The target was a Cyanovirin-N domain-containing protein from Pleosporales.

Target sequence: MYPSRAFNSTLLLSVIPNLVFSSPLAPTLARRQDTVIANFQLLGPDADCFNFSFDGNTFSATCVSVEGTPAFSRIDLDACITNDNGNMVYRFNPQTQGGNAFSSCSDCTLNSNTLDLTCSNCATISEGFHLSTINLDGTTADNGHGVFIRDNGKLSCRAPIAA

Starting minibinder sequence: EDFEDVFEDIREIERMLEELKKKKGIKAKFEAEYKDDEEDGPSIRIKARIPAPDEFEVDQEYTNAARLRKFLRIFKKILRKLLSQ

Computed backbone of the complex, before any changes:
Amino acid sequence: MYPSRAFNSTLLLSVIPNLVFSSPLAPTLARRQDTVIANFQLLGPDADCFNFSFDGNTFSATCVSVEGTPAFSRIDLDACITNDNGNMVYRFNPQTQGGNAFSSCSDCTLNSNTLDLTCSNCATISEGFHLSTINLDGTTADNGHGVFIRDNGKLSCRAPIAA
Amino acid sequence: EDFEDVFEDIREIERMLEELKKKKGIKAKFEAEYKDDEEDGPSIRIKARIPAPDEFEVDQEYTNAARLRKFLRIFKKILRKLLSQ
């Protein structure tokens, strides 16, 4: 239930005296080659990710690779999430879950501080609609399914498979 | 939300940006705007930009101090890497 979130109350005060800066940036990053490479990391409180957004069915973030380089990516959450009778759940059984939550869930808003994605209207089997919230920050990942970060900093829907 | 500890991190970022400009000629953009609304409470909006072949931008309002501190830690890590090249 997030119809009344009041992020539009913007009163721009003069910042606390030492908070307003402008510095241009022109990075050409030469990096050390000593980094340890990992294949997948669950998007969660330990992942170095920022600048989150959601539009349509697409989730965007910038995450730091194992080599320390920030990498922007987008992921189609229809590949990750299915609508189960009005409830968004991660797609962990592709034989019974087709994904495509955002073909039947609408009016969706991401809280970039909590990573809660709330859709006011997810269709149910009985032709009604249900308000549904799913958390992308990995604290609600189920059985190793969820949004992951590859070692290059790019987002993925695939859970790592034990070797 | 208590943002008091965040201001120390921001001051450290200011020092790192100055060093980045002096040592590498790199001019990063970093702006933080504090707002304290009686109804909505305190928040800090961060605007940051790194131009380059793989540039990124941030424009995000933080109402959670822990989330903002995590971003500032990551941003310092990126700046530290740029300074070490």
């Amino acid at each position: 239930m997030y119809p009344s979130r009041a992020f539009n109350s913007t009163l721009l005060l003069s910042v606390i005296p030492n908070l307003v800066f402008s510095s241009p940036l022109a990075p050409t990053l030469a990096r050390r080659q000593d980094t340890v490479i990992a294949n997948f990391q669950l998007l969660g409180p330990d992942a170095d990710c920022f600048n989150f957004s959601f539009d349509g069915n697409t989730f965007s973030a910038t995450c730091v690779s194992v080599e320390g380089t920030p990498a922007f990516s987008r992921i189609d959450l229809d590949a990750c999430i299915t609508n189960d009778n009005g409830n968004m759940v991660y797609r962990f059984n592709p034989q019974t879950q087709g994904g495509n939550a955002f073909s039947s869930c609408s009016d969706c808003t991401l809280n970039s501080n909590t990573l809660d994605l709330t859709c006011s209207n997810c269709a149910t089997i009985s032709e009604g609609f249900h308000l549904s919230t799913i958390n992308l920050d990995g604290t609600t990942a189920d059985n190793g399914h969820g949004v992951f970060i590859r070692d290059n900093g790019k987002l993925s829907c695939r859970a790592p498979i034990a070797a | 939300e208590d943002f008091e500890d965040v201001f120390e991190d921001i001051r450290e970022i200011e020092r790192m940006l100055e060093e980045l400009k002096k040592k590498k000629g790199i001019k990063a953009k970093f702006e933080a705007e504090y707002k304290d609304d009686e109804e909505d409470g305190p928040s800090i909006r961060i605007k940051a930009r790194i131009p380059a072949p793989d540039e990124f931008e941030v424009d995000q309002e933080y109402t959670n101090a822990a989330r903002l501190r995590k971003f500032l830690r990551i941003f310092k890590k990126i700046l530290r890497k740029l300074l070490s090249q």

All structures and binding outcomes described here came from prediction rather than experiment.

The first mutant combined F56V and K70Q. Phe56, on the binder's third strand, had rested against target Phe50 and Pro70, while Lys70, on its second helix, had hydrogen-bonded to the backbone of target Gly44, Pro45 and Ala47. Predicted affinity increased greatly, and this mutant became the running best. Valine kept the same partners, and glutamine still bonded to Pro45 and Ala47. The binder resettled, bringing its Arg67, Ile74 and Ile78 against target Phe52, Cys49 and Val64, respectively. Smaller side chains may have allowed a closer fit, though neither substitution was tested alone.

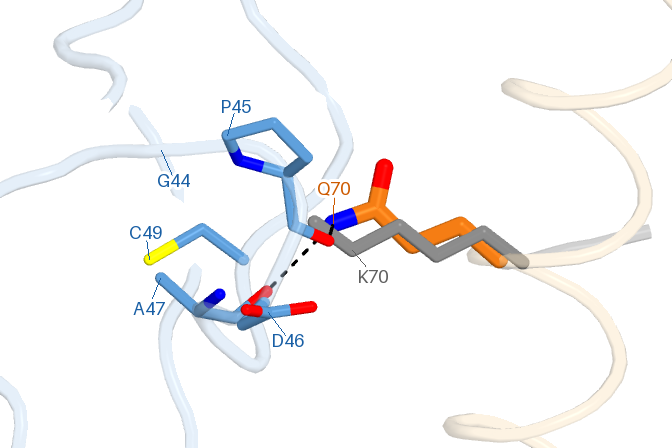
K70Q beside target Gly44 to Ala47 and Cys49, with the old side chain gray, the new one orange and target residues blue. Here and below, any dashes link polar atoms that lie close in one sampled model; some don't hold up in repeat predictions, and the text doesn't count them.

Next came E61Y and R67K. Binder Glu61 had made a backbone hydrogen bond to target Asn113. Binder Arg67 had touched Phe52 and Leu115, bonded to the Asn113 backbone and formed a salt bridge with Asp137. The mutant ranked far worse. Tyrosine found no lasting partner, lysine only grazed Leu43 and Asn113, and binder Thr63 and Asn64 also released Asn113. Lysine preserved the charge but probably could not replace arginine's broad, hydrogen-bonding guanidinium group.

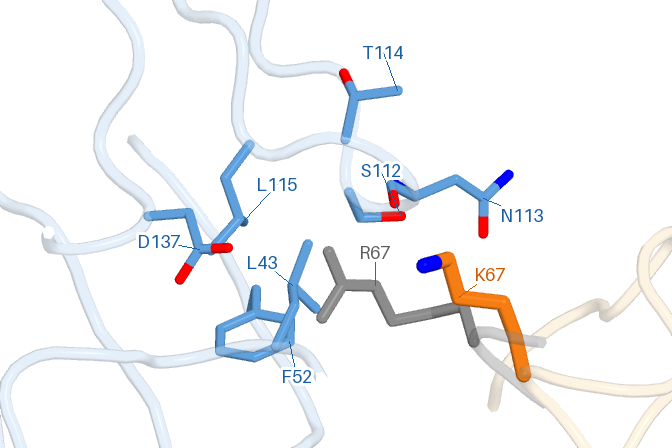
R67K near target Leu43, Phe52, Ser112 to Leu115 and Asp137.

Q60T and E61S altered adjacent strand residues, which had hydrogen-bonded to target Asn51 and Ser112 (Gln60) and to Asn113 (Glu61). Predicted affinity was lower than for the running best. Threonine merely brushed Asn51, and serine made no stable contact. Threonine was probably too short to span the gap that glutamine had bridged.

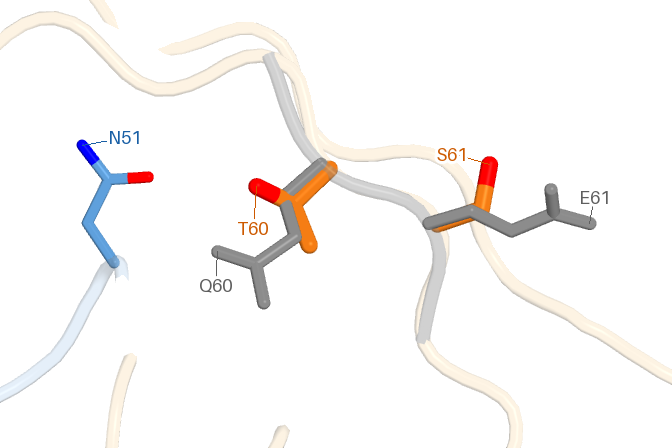
Q60T and E61S near target Asn51, with the old binder superimposed on the new pose.

In the mutant carrying D59F and K77L, the replaced residues were Asp59, which had scarcely reached target Asn51, and Lys77, which had formed a salt bridge with target Asp48. Predicted affinity fell sharply. Phe59 gained a backbone hydrogen bond to Asn51, but leucine did not engage the target, and binder Ile74 and Ile78 left Cys49 and Val64. Removing a positive charge beside Asp48 plausibly contributed.

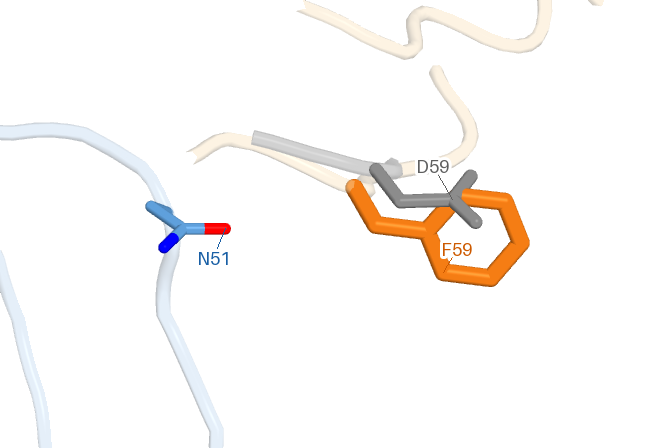
D59F beside target Asn51.

D54F and L61's precursor Glu61 were addressed together in the mutant D54F, E61L. Asp54, in a binder loop, had lain against target Pro70, and Glu61 had bonded to Asn113 through its backbone. This mutant ranked better and became the running best. Phenylalanine covered both Thr69 and Pro70, leucine kept the backbone bond, and binder Asp59 gained one to Asn51. The larger nonpolar surface may have helped, as may the removal of negative charge near an acidic target face.

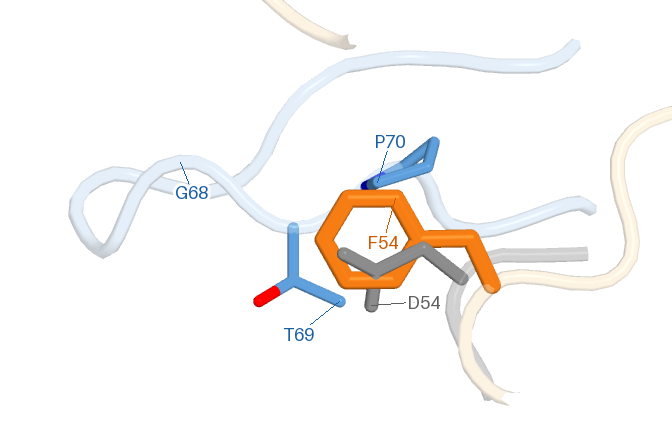
D54F beside target Gly68, Thr69 and Pro70.

F71N and I74L both lay on the second helix, where Phe71 had contacted target Phe50 and Ile74 had contacted Asp48, Cys49 and Phe50. The result was a much lower predicted affinity. Both new residues kept those partners, and leucine also reached Val64, but binder Gln60, Leu61 and Arg67 lost contacts with Ser112, Asn113 and Phe52, respectively. A small polar amide was probably a poor substitute for an aromatic ring beside Phe50.

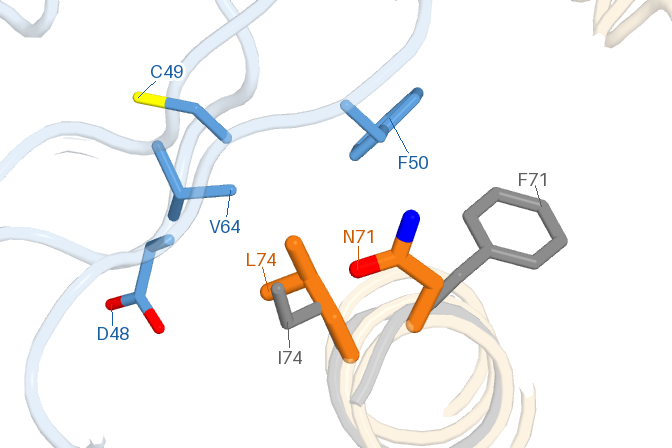
I74L and F71N near target Asp48, Cys49, Phe50 and Val64, with the old binder superimposed on the new pose.

The following mutant paired D59E, at the backbone bond to target Asn51, with I74E, at the contact with Asp48, Cys49 and Phe50. It ranked far worse, and the complex could not be modelled reliably. No new contacts could therefore be assigned, but a carboxylate at position 74 would be expected to repel Asp48 and to suit the nonpolar Phe50 poorly.

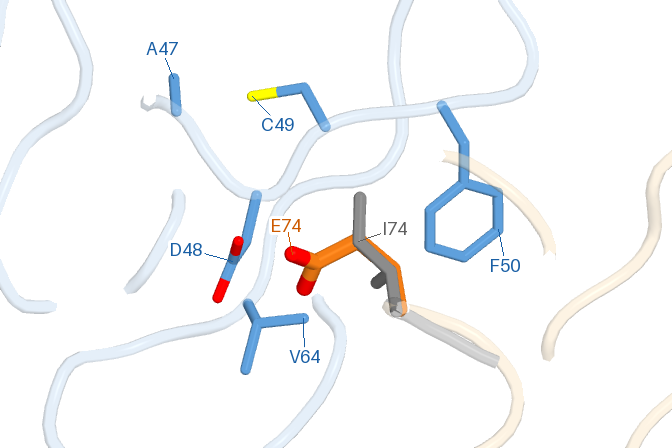
I74E near target Ala47 to Phe50 and Val64, with the mutant superimposed on the earlier design's pose.

F54L and D59I replaced the ring covering target Thr69 and Pro70 and the aspartate whose backbone bonded to Asn51. A large decrease in predicted affinity followed. Leucine touched only Pro70, while isoleucine preserved the backbone bond. Farther away, binder Arg67 lost its salt bridge with Asp137, and Gln70 its bond to Pro45. These distant losses may have mattered, but the local contacts did not explain them.

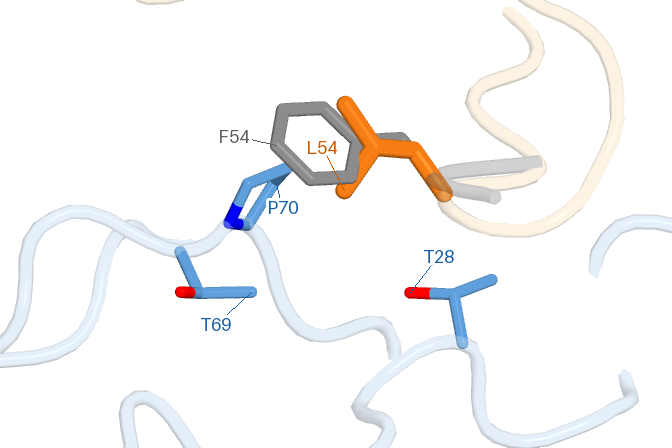
F54L near target Thr28, Thr69 and Pro70, with the old binder superimposed on the new pose.

R67Q and Q70F were then applied together. Arg67 had engaged target Phe52, Asn113, Leu115 and Asp137, and Gln70 had bonded to the backbone of Pro45 and Ala47. Against the running best, this mutant ranked far worse. Gln67 only skimmed Leu43, Gly44 and Asn113, while Phe70 leaned on Gly44 and Pro45. Glutamine could not form the salt bridge and phenylalanine had no side-chain hydrogen-bond donor, so both probably weakened the polar anchoring.

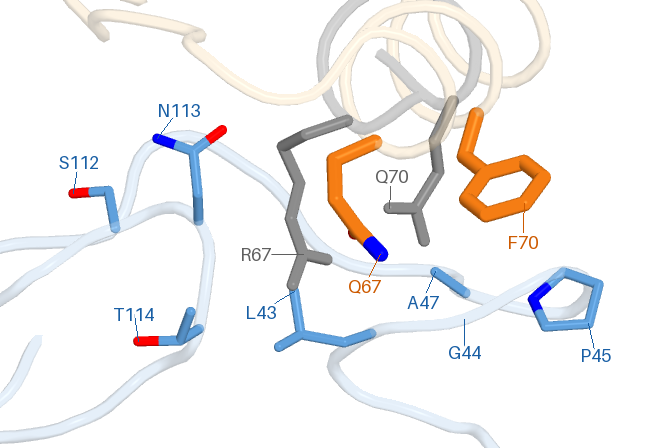
R67Q and Q70F near target Leu43 to Pro45, Ala47 and Ser112 to Thr114.

Another mutant carried Q60A and R73V. Gln60 had bonded to the backbone of target Asn51, Phe52 and Ser112, and Arg73 had paired with Asp48. Predicted affinity dropped steeply. Neither replacement held a contact, and binder Asp59 and Leu61 lost their backbone bonds to Asn51 and Asn113. Short nonpolar side chains apparently could not maintain links that depended on long polar ones.

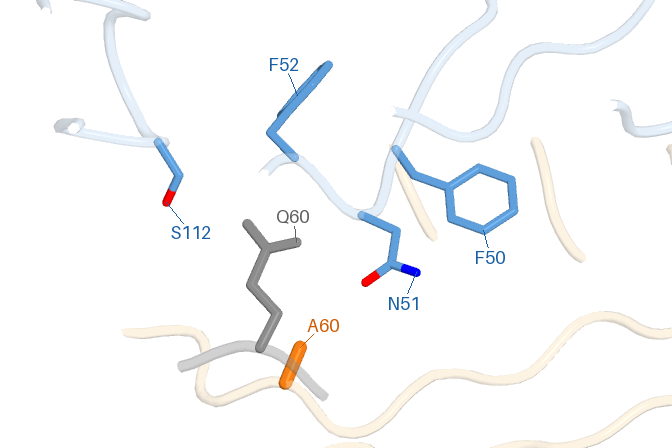
Q60A near target Phe50, Asn51, Phe52 and Ser112.

F54T and V58S introduced small hydroxyl-bearing residues where phenylalanine had covered target Thr69 and Pro70 and valine had met Phe50 and Asn51. Predicted affinity was essentially unchanged, and the running best was retained. Threonine touched only Pro70, serine kept valine's partners, and binder Lys81 gained contacts with Gly68 and Thr69. The ring at position 54 thus seemed dispensable, which cast some suspicion on D59I in the earlier pairing with F54L.

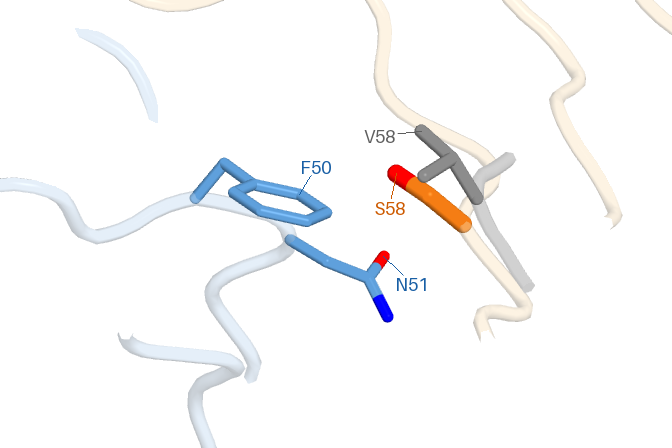
V58S beside target Phe50 and Asn51.

F54H and I74Q changed the same ring over target Thr69 and Pro70, together with the isoleucine against Asp48, Cys49 and Phe50. This combination ranked far worse. Histidine retained only Pro70. Glutamine hydrogen-bonded to Asp48 and touched Phe50 and Val64, but binder Arg67, Gln70 and Ile78 lost Phe52, Pro45 and Val64, respectively. Since position 54 had tolerated threonine, the likelier cause was a polar group at 74, next to nonpolar target residues.

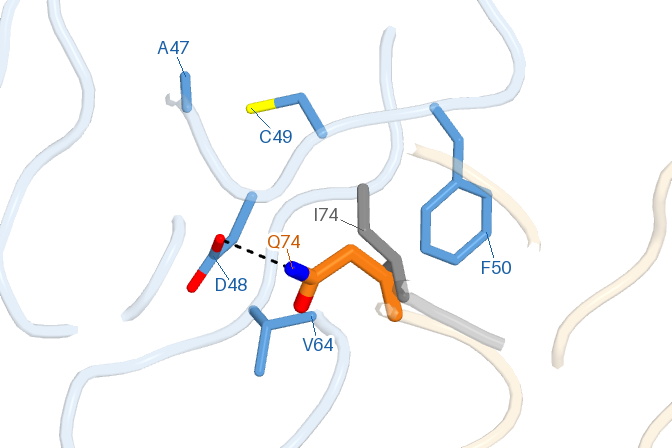
I74Q near target Ala47 to Phe50 and Val64.

E57A and L61I affected strand residues that had made backbone hydrogen bonds to target Asn51 and Asn113, respectively. The mutant ranked about level with the running best and was not carried forward. Both bonds persisted, although binder Asp59 lost its bond to Asn51 and Gln60 its bond to the Ser112 backbone. The tolerance was consistent with contacts made by the main chain.

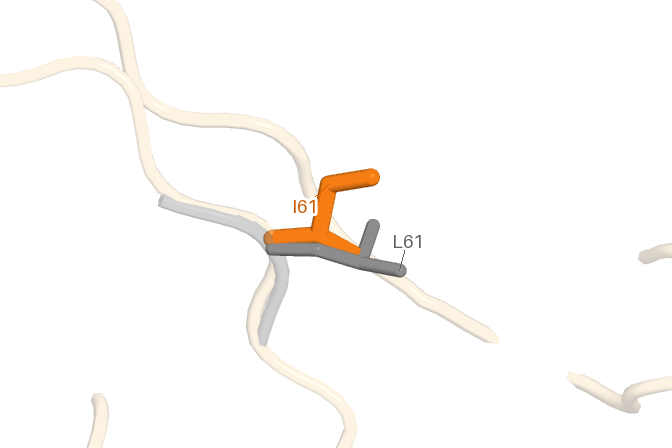
L61I, with no target residue close enough to be drawn.

A66K and I74A were both on the second helix, where Ala66 had made no persistent contact and Ile74 had rested against target Asp48, Cys49 and Phe50. Predicted affinity increased, making this the running best. Lysine lay along Pro45 and formed a salt bridge with Asp137, while alanine still touched Asp48 and Phe50. Binder Gln70 and Arg73 gained bonds to the backbone of Gly44 and Pro45, respectively, as several strand contacts with Asn51 disappeared. The added charge and reduced bulk may together have drawn the helix toward this target loop.

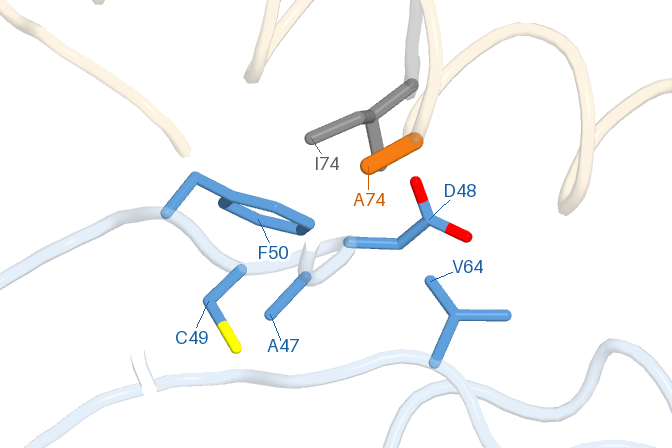
I74A near target Ala47 to Phe50 and Val64.

Q70K and A74I restored starting residues. Gln70 had bonded to the backbone of target Gly44 and Ala47 and touched Pro45, while Ala74 had met Asp48 and Phe50. The mutant ranked worse. Lys70 kept the hydrogen bonds and Ile74 kept alanine's partners. The strand regained its Asn51 contacts, but binder Lys66 lost both Pro45 and Asp137. This suggested that the reach of Lys66 depended on glutamine at 70, alanine at 74, or both.

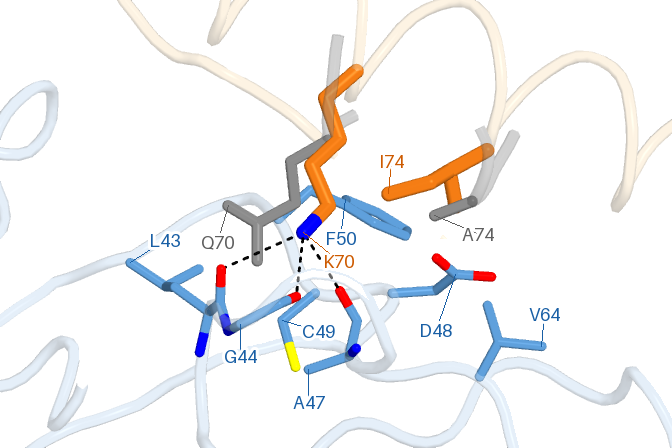
Q70K and A74I near target Leu43, Gly44, Ala47 to Phe50 and Val64.

The best design overall was therefore the mutant that introduced A66K and I74A, which also inherited D54F, F56V, E61L and K70Q. It ranked far better than the starting design, and its interface was predicted with confidence.

Final sequence: EDFEDVFEDIREIERMLEELKKKKGIKAKFEAEYKDDEEDGPSIRIKARIPAPFEVEVDQLYTNAKRLRQFLRAFKKILRKLLSQ

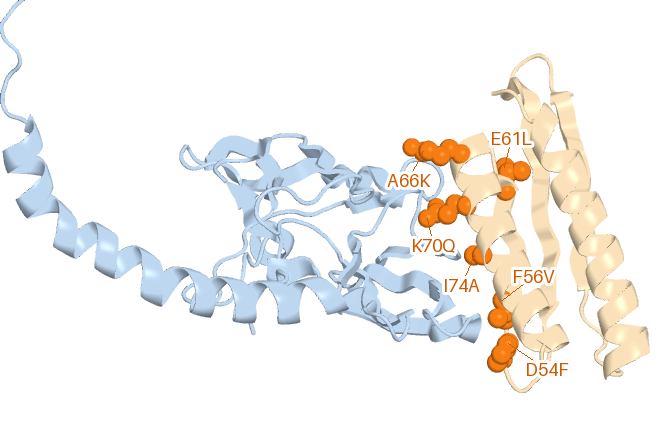
The final complex, with the target pale blue, the binder pale orange and side chains that differ from the start as orange spheres.

Because substitutions were always paired, the preferences at single positions remained inferences. The predictions favored a mostly nonpolar cover for target Phe50 and Pro70, supplied by binder Val56, Phe71, Ala74 and Ile78, with some freedom at positions 54 and 58. Around it they favored positive charges, with Arg73 and Lys77 facing target Asp48, and Lys66 and Arg67 facing Asp137. Arginine suited position 67 because it also engaged target Phe52, Asn113 and Leu115. Glutamine was preferred at binder positions 60 and 70, where it could hydrogen-bond to target Ser112 and to the backbone from Gly44 to Ala47. Binder residues 57, 61, 63 and 64 held target Asn51 or Asn113 through backbone bonds, and position 61 accepted leucine or isoleucine.

The predictions disfavored mutants that shortened Gln60, replaced Arg67, removed a positive charge facing target Asp48, or placed polar or acidic side chains at binder positions 71 or 74. Every mutant that replaced binder Asp59 also ranked far worse, although its contacts did not show why.